# Nanobody design against a Hydroidolina glutaredoxin domain-containing protein

Target sequence: MGNTLTNTSTSSTHIDEKINTNCIVVYSTTVCGFCTKAKRLMDEMGLQYSVVEIDRLSPSEGGVVSRSLTEKTNMRTVPQIFINGNLIGGYSELIALQRTGNLLRRVAECDVNCSK

Starting nanobody, numbered sequentially like the target: QVQLVESGGGLVQTGGSLRLSCAASGRTSDLAFMGWFRQAPGKEREFVSSIYWKGPIQFYANSVKGRFTISRDNAKNTVYLQMNSLKAEDTAVYYCAAMTTVRGALTGKSTYLYWGQGTQVTVSS

In silico complex, binder last:
Amino acid sequence: MGNTLTNTSTSSTHIDEKINTNCIVVYSTTVCGFCTKAKRLMDEMGLQYSVVEIDRLSPSEGGVVSRSLTEKTNMRTVPQIFINGNLIGGYSELIALQRTGNLLRRVAECDVNCSK
Amino acid sequence: QVQLVESGGGLVQTGGSLRLSCAASGRTSDLAFMGWFRQAPGKEREFVSSIYWKGPIQFYANSVKGRFTISRDNAKNTVYLQMNSLKAEDTAVYYCAAMTTVRGALTGKSTYLYWGQGTQVTVSS
């Protein structure tokens, strides 16, 4: 029990750690069209973001991450996008923020470290 | 890769105005933000203002809102800081800063990778 199974008990902590140490985090799958659109938009804007491709995790890890996300956000779909530790939603919410100029204003409020 | 050169600093009386310029050269095609920080004697370098290179978004520290205006000329790779209604508290070395990838807080000095050498602004009564 002590040398390997602790990995699964820390999945929700891992999500919290990732969203609180990275300004933008995208939970994604590699085959999701709206995930691709979200990533393309942020690339075009010059934004750096961290991506978790859930379909590239092991089946057990992917299942735990998906369940933990659903419990945390009450969303079952991808993409799930976090800025400064807060869920903004999926692609529809991202593009709405971009259109109103509020996406960059939210990014400006990030207090997480930028790596050197 | 990117070099920044400030100009326009000097001595001015309280209530006066100055315009700072910062010209960028080198690999400027990927600029995302340029802006200004300042450092008064004995204090930490603090954010003043920044402007997004690819759209109409600007940010200002609360202490300068309404008095300072940041603008840009993309053809000249230059950012400007118009400083009006200057106060003694604005006395500082002003540094131009730039980033090519938006990696975190836009007002944090650690987010900006490129820096100029600074230009002195002194406001006297």
């Amino acid at each position: 029990m002590g040398n390997t199974l602790t990995n699964t008990s820390t999945s929700s902590t891992h999500i919290d750690e990732k969203i609180n140490t990275n300004c933008i985090v995208v939970y994604s799958t590699t085959v999701c069209g709206f995930c691709t659109k979200a990533k393309r938009l942020m690339d075009e804007m010059g934004l750096q973001y961290s991506v978790v491709e859930i379909d590239r995790l092991s089946p057990s890890e992917g299942g735990v991450v998906s369940r933990s996300l659903t419990e945390k956000t009450n969303m079952r779909t991808v993409p799930q996008i976090f800025i400064n530790g807060n869920l903004i939603g999926g692609y529809s919410e991202l593009i709405a923020l971009q259109r109103t100029g509020n996406l960059l204003r939210r990014v400006a409020e990030c207090d997480v470290n930028c790596s050197k | 890769q990117v070099q920044l050169v400030e100009s326009g600093g000097g001595l001015v009386q309280t209530g006066g105005s100055l315009r700072l310029s910062c010209a960028a050269s080198g690999r400027t095609s990927d600029l995302a933000f340029m802006g200004w920080f300042r450092q008064a004697p004995g204090k930490e370098r603090e954010f003043v203002s920044s402007i997004y290179w690819k759209g109409p978004i600007q940010f200002y520290a609360n202490s300068v809102k309404g008095r300072f205006t940041i603008s840009r000329d993309n053809a000249k790779n230059t950012v400007y800081l118009q400083m009006n209604s200057l106060k003694a508290e604005d006395t500082a070395v002003y540094y131009c800063a730039a980033m090519t990838t938006v990696r975190g807080a836009l007002t944090g000095k650690s987010t900006y990778l490129y820096w100029g050498q600074g230009t002195q602004v002194t406001v006297s009564s």

All structures and outcomes here were predicted by a structural model and, though plausible, have not been verified by experiment.

## A32V

With A32V in CDR1, predicted binding was stronger. The nanobody's Ala32 had made no lasting contact, whereas valine reached Gly46 in a target loop, probably by filling the space beside a residue with no side chain. The nanobody's Val102 lost its packing against that glycine, and its Lys54 gained a hydrogen bond to the backbone of target Glu44. This variant became the baseline.

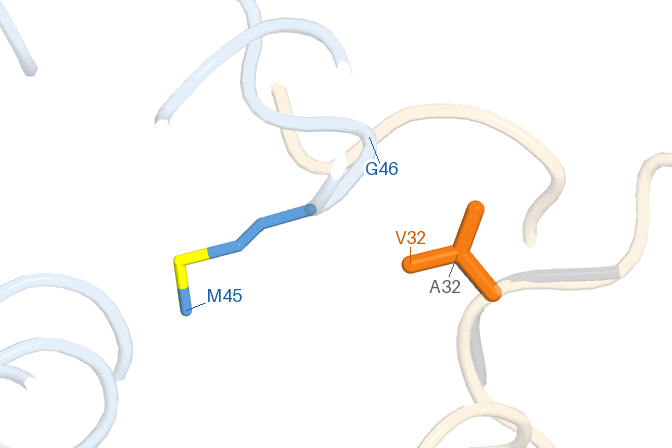
A32V beside target Met45 and Gly46, with the old side chain in gray, the new one in orange and target residues in blue. Here and below, any dashes link polar atoms that lie close in one sampled model; a bond that most other predictions lack is treated as absent in the text.

## K54R, F59R and L106W

The variant carrying K54R and F59R in CDR2 and L106W in CDR3 came out far behind in the prediction, with no reliable binding arrangement. In the baseline, nanobody Phe59 lay against target Leu104, Arg105 and Ala108, and nanobody Leu106 also touched Ala108. Arginine at 59 may have been repelled by Arg105, or tryptophan may have been too bulky. Changing the hydrogen-bonding Lys54 could also have contributed.

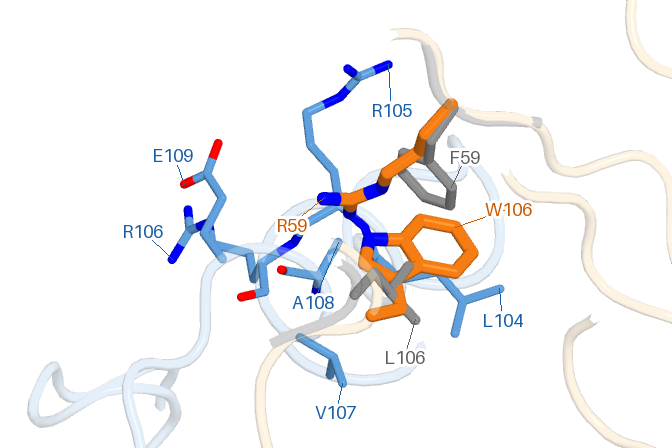
F59R and L106W laid onto the baseline pose near target Leu104, Arg105 and Ala108.

## A105I and L106V

Together, A105I and L106V made the nanobody much less likely to bind, by the model, which could no longer place it with confidence. Its Ala105 had only grazed target Ala108 and Cys110, while its Leu106 rested on Ala108. Both replacements branch close to the backbone, which may have hindered the shape CDR3 needed.

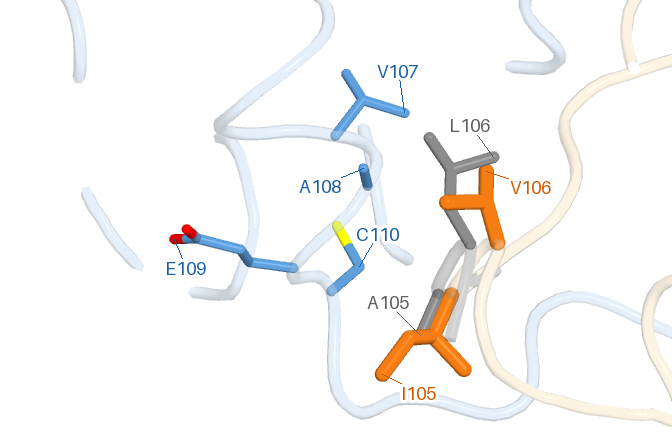
A105I and L106V near target Val107, Ala108 and Cys110.

## V102I and K109A

Predicted binding was weaker with the CDR3 mutations V102I and K109A. Like valine, the nanobody's Ile102 formed backbone hydrogen bonds with target Gly46 and Gln48 and touched Leu47, and it added packing on Gly46. Nanobody position 109 had no stable contact before or after. The contacts did not account for the decline.

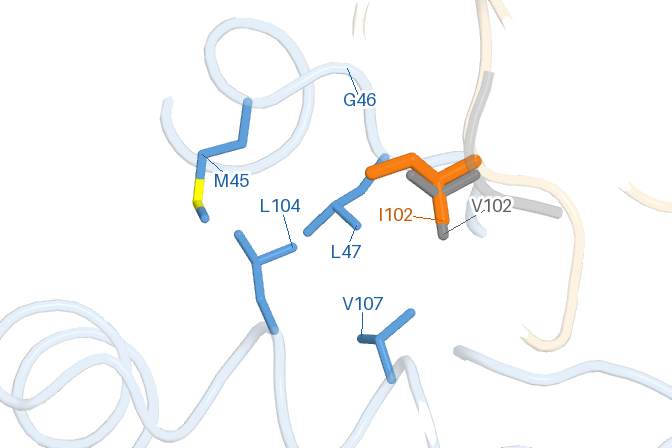
V102I near target Gly46, Leu47, Leu104 and Val107.

## V102F

The modelled interface improved with V102F alone. The nanobody's Phe102 kept the backbone bonds to target Gly46 and Gln48 and the contact with Leu47, while reaching Leu104, Val107 and Ala108 on a target helix. The ring apparently covered a hydrophobic patch that valine was too short to span.

Nanobody Arg103 also gained a hydrogen bond to target Gln48, although nanobody Phe33 and Phe59 lost contact with target Leu104. V102F joined the baseline.

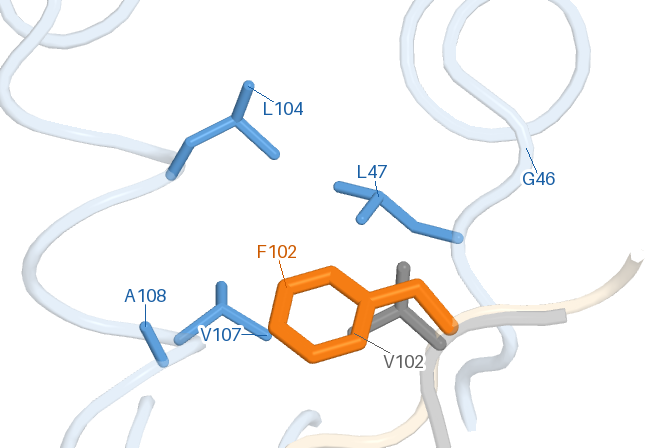
V102F among target Leu47, Leu104, Val107 and Ala108.

## F102M, R103E and G104L

Combining F102M, R103E and G104L was expected to reduce affinity sharply, and no dependable complex emerged. The variant removed the nanobody's Phe102 ring and reversed the charge of the residue bonded to target Gln48. It also added bulk at nanobody Gly104, which had lain just beside target Cys23, Val107 and Cys110. Any of these could have dislodged CDR3.

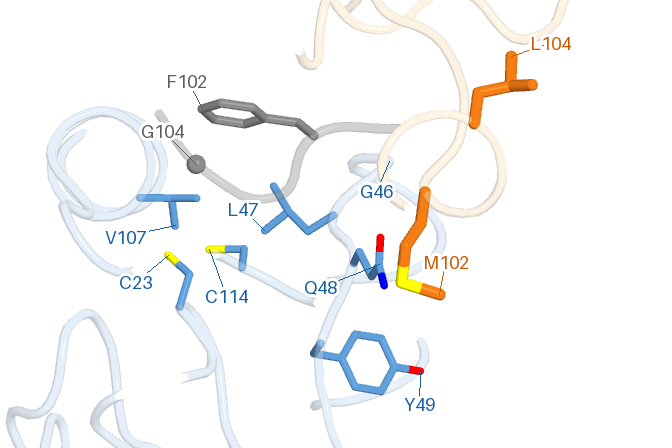
F102M and G104L laid onto the baseline pose near target Cys23, Leu47, Gln48 and Val107.

## K54Y and L106I

With K54Y and L106I, the design fell far behind in the prediction and had no clear docking position. The mutations replaced the nanobody lysine bonded to the backbone of target Glu44 and reshaped the leucine against target Ala108. A rigid ring or an earlier branch point may have fitted poorly, but the effects could not be separated.

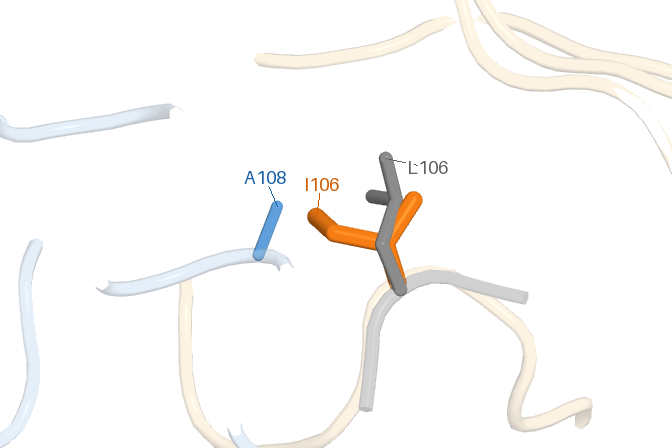
L106I beside target Ala108.

## T101L and R103T

The CDR3 pair T101L and R103T came out ahead in the prediction. The nanobody's Thr101 had only brushed target Gly46 and Gln48, whereas leucine packed on Gln48. Its Thr103 still touched that glutamine but lacked arginine's hydrogen bond.

Further along the loop, the backbones of nanobody Gly104, Leu106 and Thr107 formed new hydrogen bonds with target Asp111, while Leu106 left target Ala108. The loop seemed to have settled into a better anchored position. Both mutations entered the baseline.

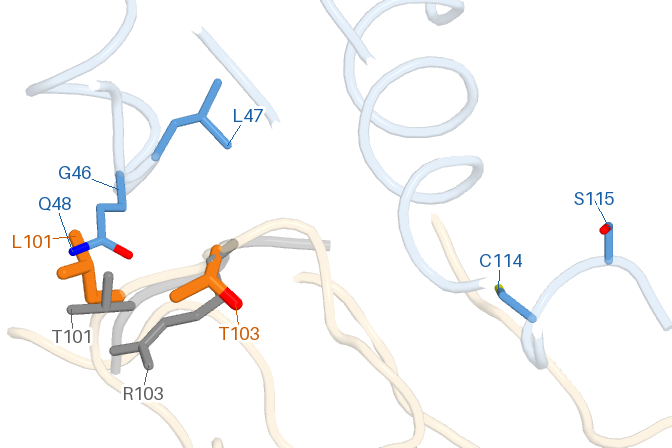
T101L and R103T near target Gly46, Leu47 and Gln48.

## F59Q, G104L and T107N

The modelled interface deteriorated severely under F59Q, G104L and T107N, leaving no credible bound structure. Nanobody Phe59 had packed on target Arg105, Ala108 and Cys114. Nanobody Gly104 and Thr107 had both bonded to target Asp111, with Thr107 also touching Asn113 and Cys114. Losing the ring or disturbing the Asp111 network could each explain the result.

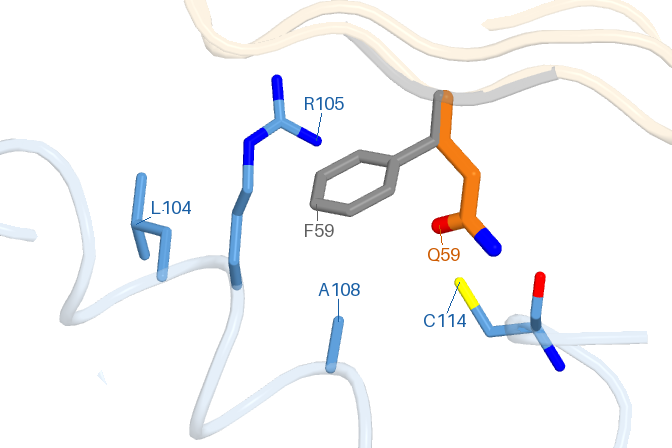
F59Q laid onto the baseline pose near target Arg105, Ala108 and Cys114.

## G108R

G108R in CDR3 left predicted binding essentially unchanged. Arginine, like the glycine before it, made only glancing contact with target Asp111, so the nearby opposite charge yielded no evident salt bridge. The baseline kept glycine.

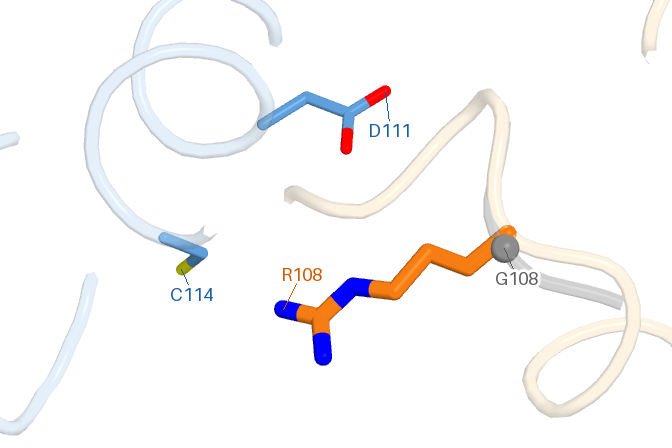
G108R near target Asp111 and Cys114.

## L101F and G104K

By the model, the variant with L101F and G104K was far less likely to bind, and its placement was uncertain. Nanobody Leu101 had packed on target Gln48, and nanobody Gly104 had bonded backbone to backbone with target Asp111. Lysine may have crowded that close approach, although the larger residue at 101 could also have been responsible.

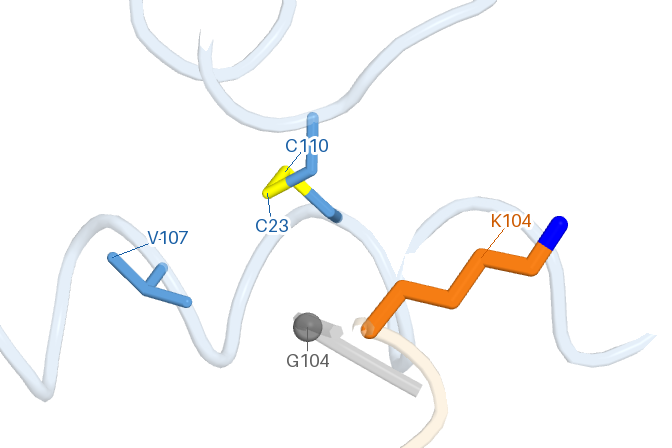
G104K near target Cys23, Val107 and Cys110.

## F59N and G108Y

Predicted binding was much weaker with F59N and G108Y, and the model found no convincing complex. A small polar asparagine probably could not replace the packing of nanobody Phe59 on target Arg105, Ala108 and Cys114. Nanobody position 108, at the fringe of target Asp111, had tolerated arginine, but that did not establish room for tyrosine.

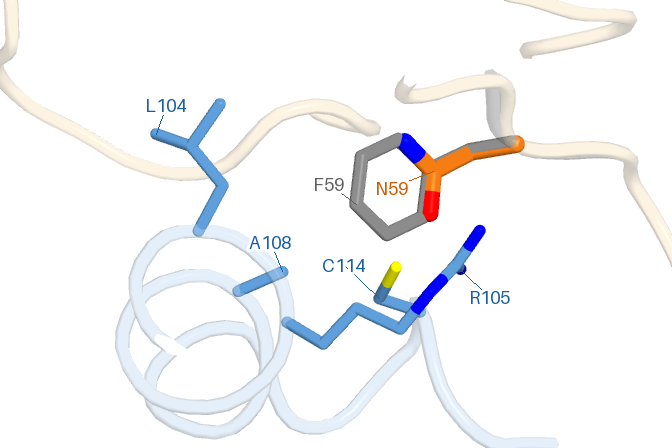
F59N laid onto the baseline pose near target Arg105, Ala108 and Cys114.

## I57F, A105L and L113A

I57F in CDR2, with A105L and L113A in CDR3, was expected to enhance affinity. The nanobody's Phe57 kept isoleucine's contact with target Leu104 and extended to Arg105, whose long side chain can lie against a ring. Its Leu105 packed on target Asp111, which alanine had hardly reached. Nanobody position 113 had no persistent contact in either form.

Nanobody Thr107 gained a hydrogen bond to target Asn113, Lys54 traded its bond to target Glu44 for packing on Met45, and Phe59 left target Ala108. Broader packing plausibly helped, though no single mutation could be credited. All three were carried forward.

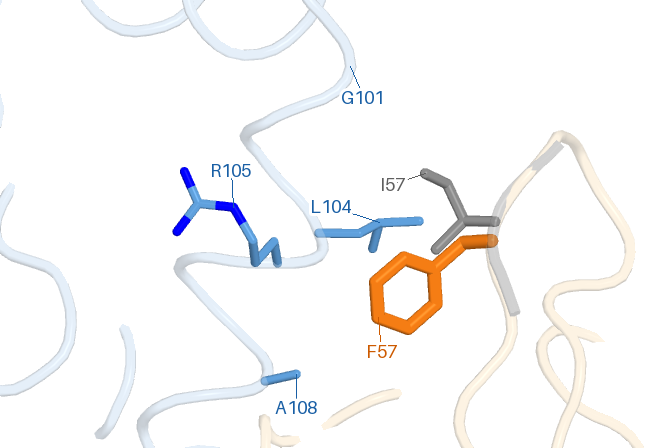
I57F near target Leu104, Arg105 and Ala108.

## F57L and F102G

F57L with F102G put the design far behind in the prediction, without a trustworthy binding mode. Nanobody Phe57 had covered target Leu104 and Arg105, and Phe102 had spanned target Leu47, Leu104, Val107 and Ala108. Glycine could in principle keep the backbone bonds at 102, but it probably left the hydrophobic patch bare and loosened the loop.

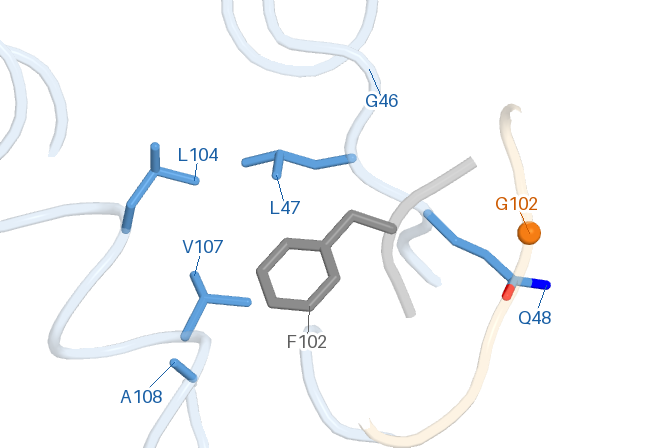
F102G laid onto the baseline pose near target Leu47, Leu104, Val107 and Ala108.

## L106I and T107I

After L106I and T107I, the modelled interface deteriorated greatly. Both nanobody residues kept their backbone bonds to target Asp111, but positions 106 and 59 lost contact with target Cys114. Lacking threonine's hydroxyl, Ile107 lost the side-chain hydrogen bonds to target Asp111 and Asn113 and no longer packed on Asn113. The backbone bonds alone appeared insufficient here.

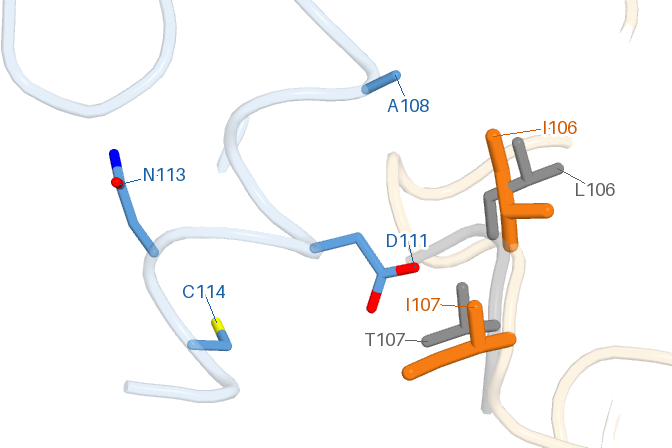
L106I and T107I near target Asp111, Asn113 and Cys114.

## G104W

On its own, G104W made predicted binding far weaker, with no well-defined complex. The nanobody's Gly104 had bonded to the backbone of target Asp111. There was probably no space for tryptophan, or the loop needed a conformation most accessible to glycine. Either reading fitted the earlier variants with leucine or lysine here.

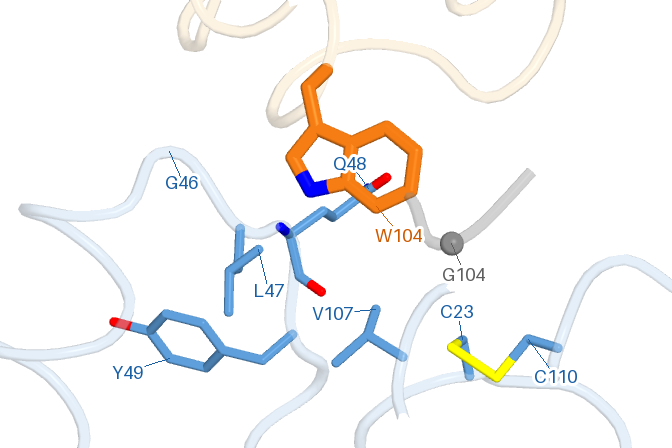
G104W laid onto the baseline pose near target Cys23, Val107 and Cys110.

## The final design and the target's preferences

The best design carried A32V, I57F, T101L, V102F, R103T, A105L and L113A. It had a confidently modelled interface and came out far ahead of the start in the prediction.

Final sequence: QVQLVESGGGLVQTGGSLRLSCAASGRTSDLVFMGWFRQAPGKEREFVSSIYWKGPFQFYANSVKGRFTISRDNAKNTVYLQMNSLKAEDTAVYYCAAMTLFTGLLTGKSTYAYWGQGTQVTVSS

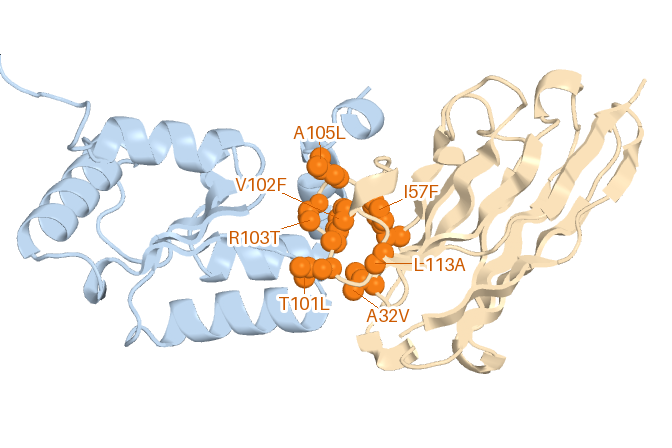
The final complex, with the target in pale blue, the nanobody in pale orange and side chains that differ from the start as orange spheres.

The predictions favored a CDR3 anchored at two target loops. At one, nanobody Phe102 paired its backbone with target Gly46 and Gln48 and laid its ring across Leu47, Leu104, Val107 and Ala108. Nanobody Val32 packed on Gly46, with Leu101 and Thr103 against Gln48. At the other, target Asp111 bonded to the backbones of nanobody Gly104, Leu106 and Thr107. Nanobody Leu105 added packing, and a small hydroxyl-bearing residue at 107 suited target Asp111 and Asn113.

In CDR2, the favored design used aromatic residues: Tyr52 and Phe57 against target Leu104, and Phe59 against Cys114. Tyr52, which was never varied, also bonded to the backbone of target Met45.

The predictions argued most directly against bulk at nanobody position 104. Replacing Phe59 with a polar residue, shrinking Phe102, or changing Lys54 or Leu106 also accompanied large predicted losses, but always alongside other mutations, so those cautions were less certain.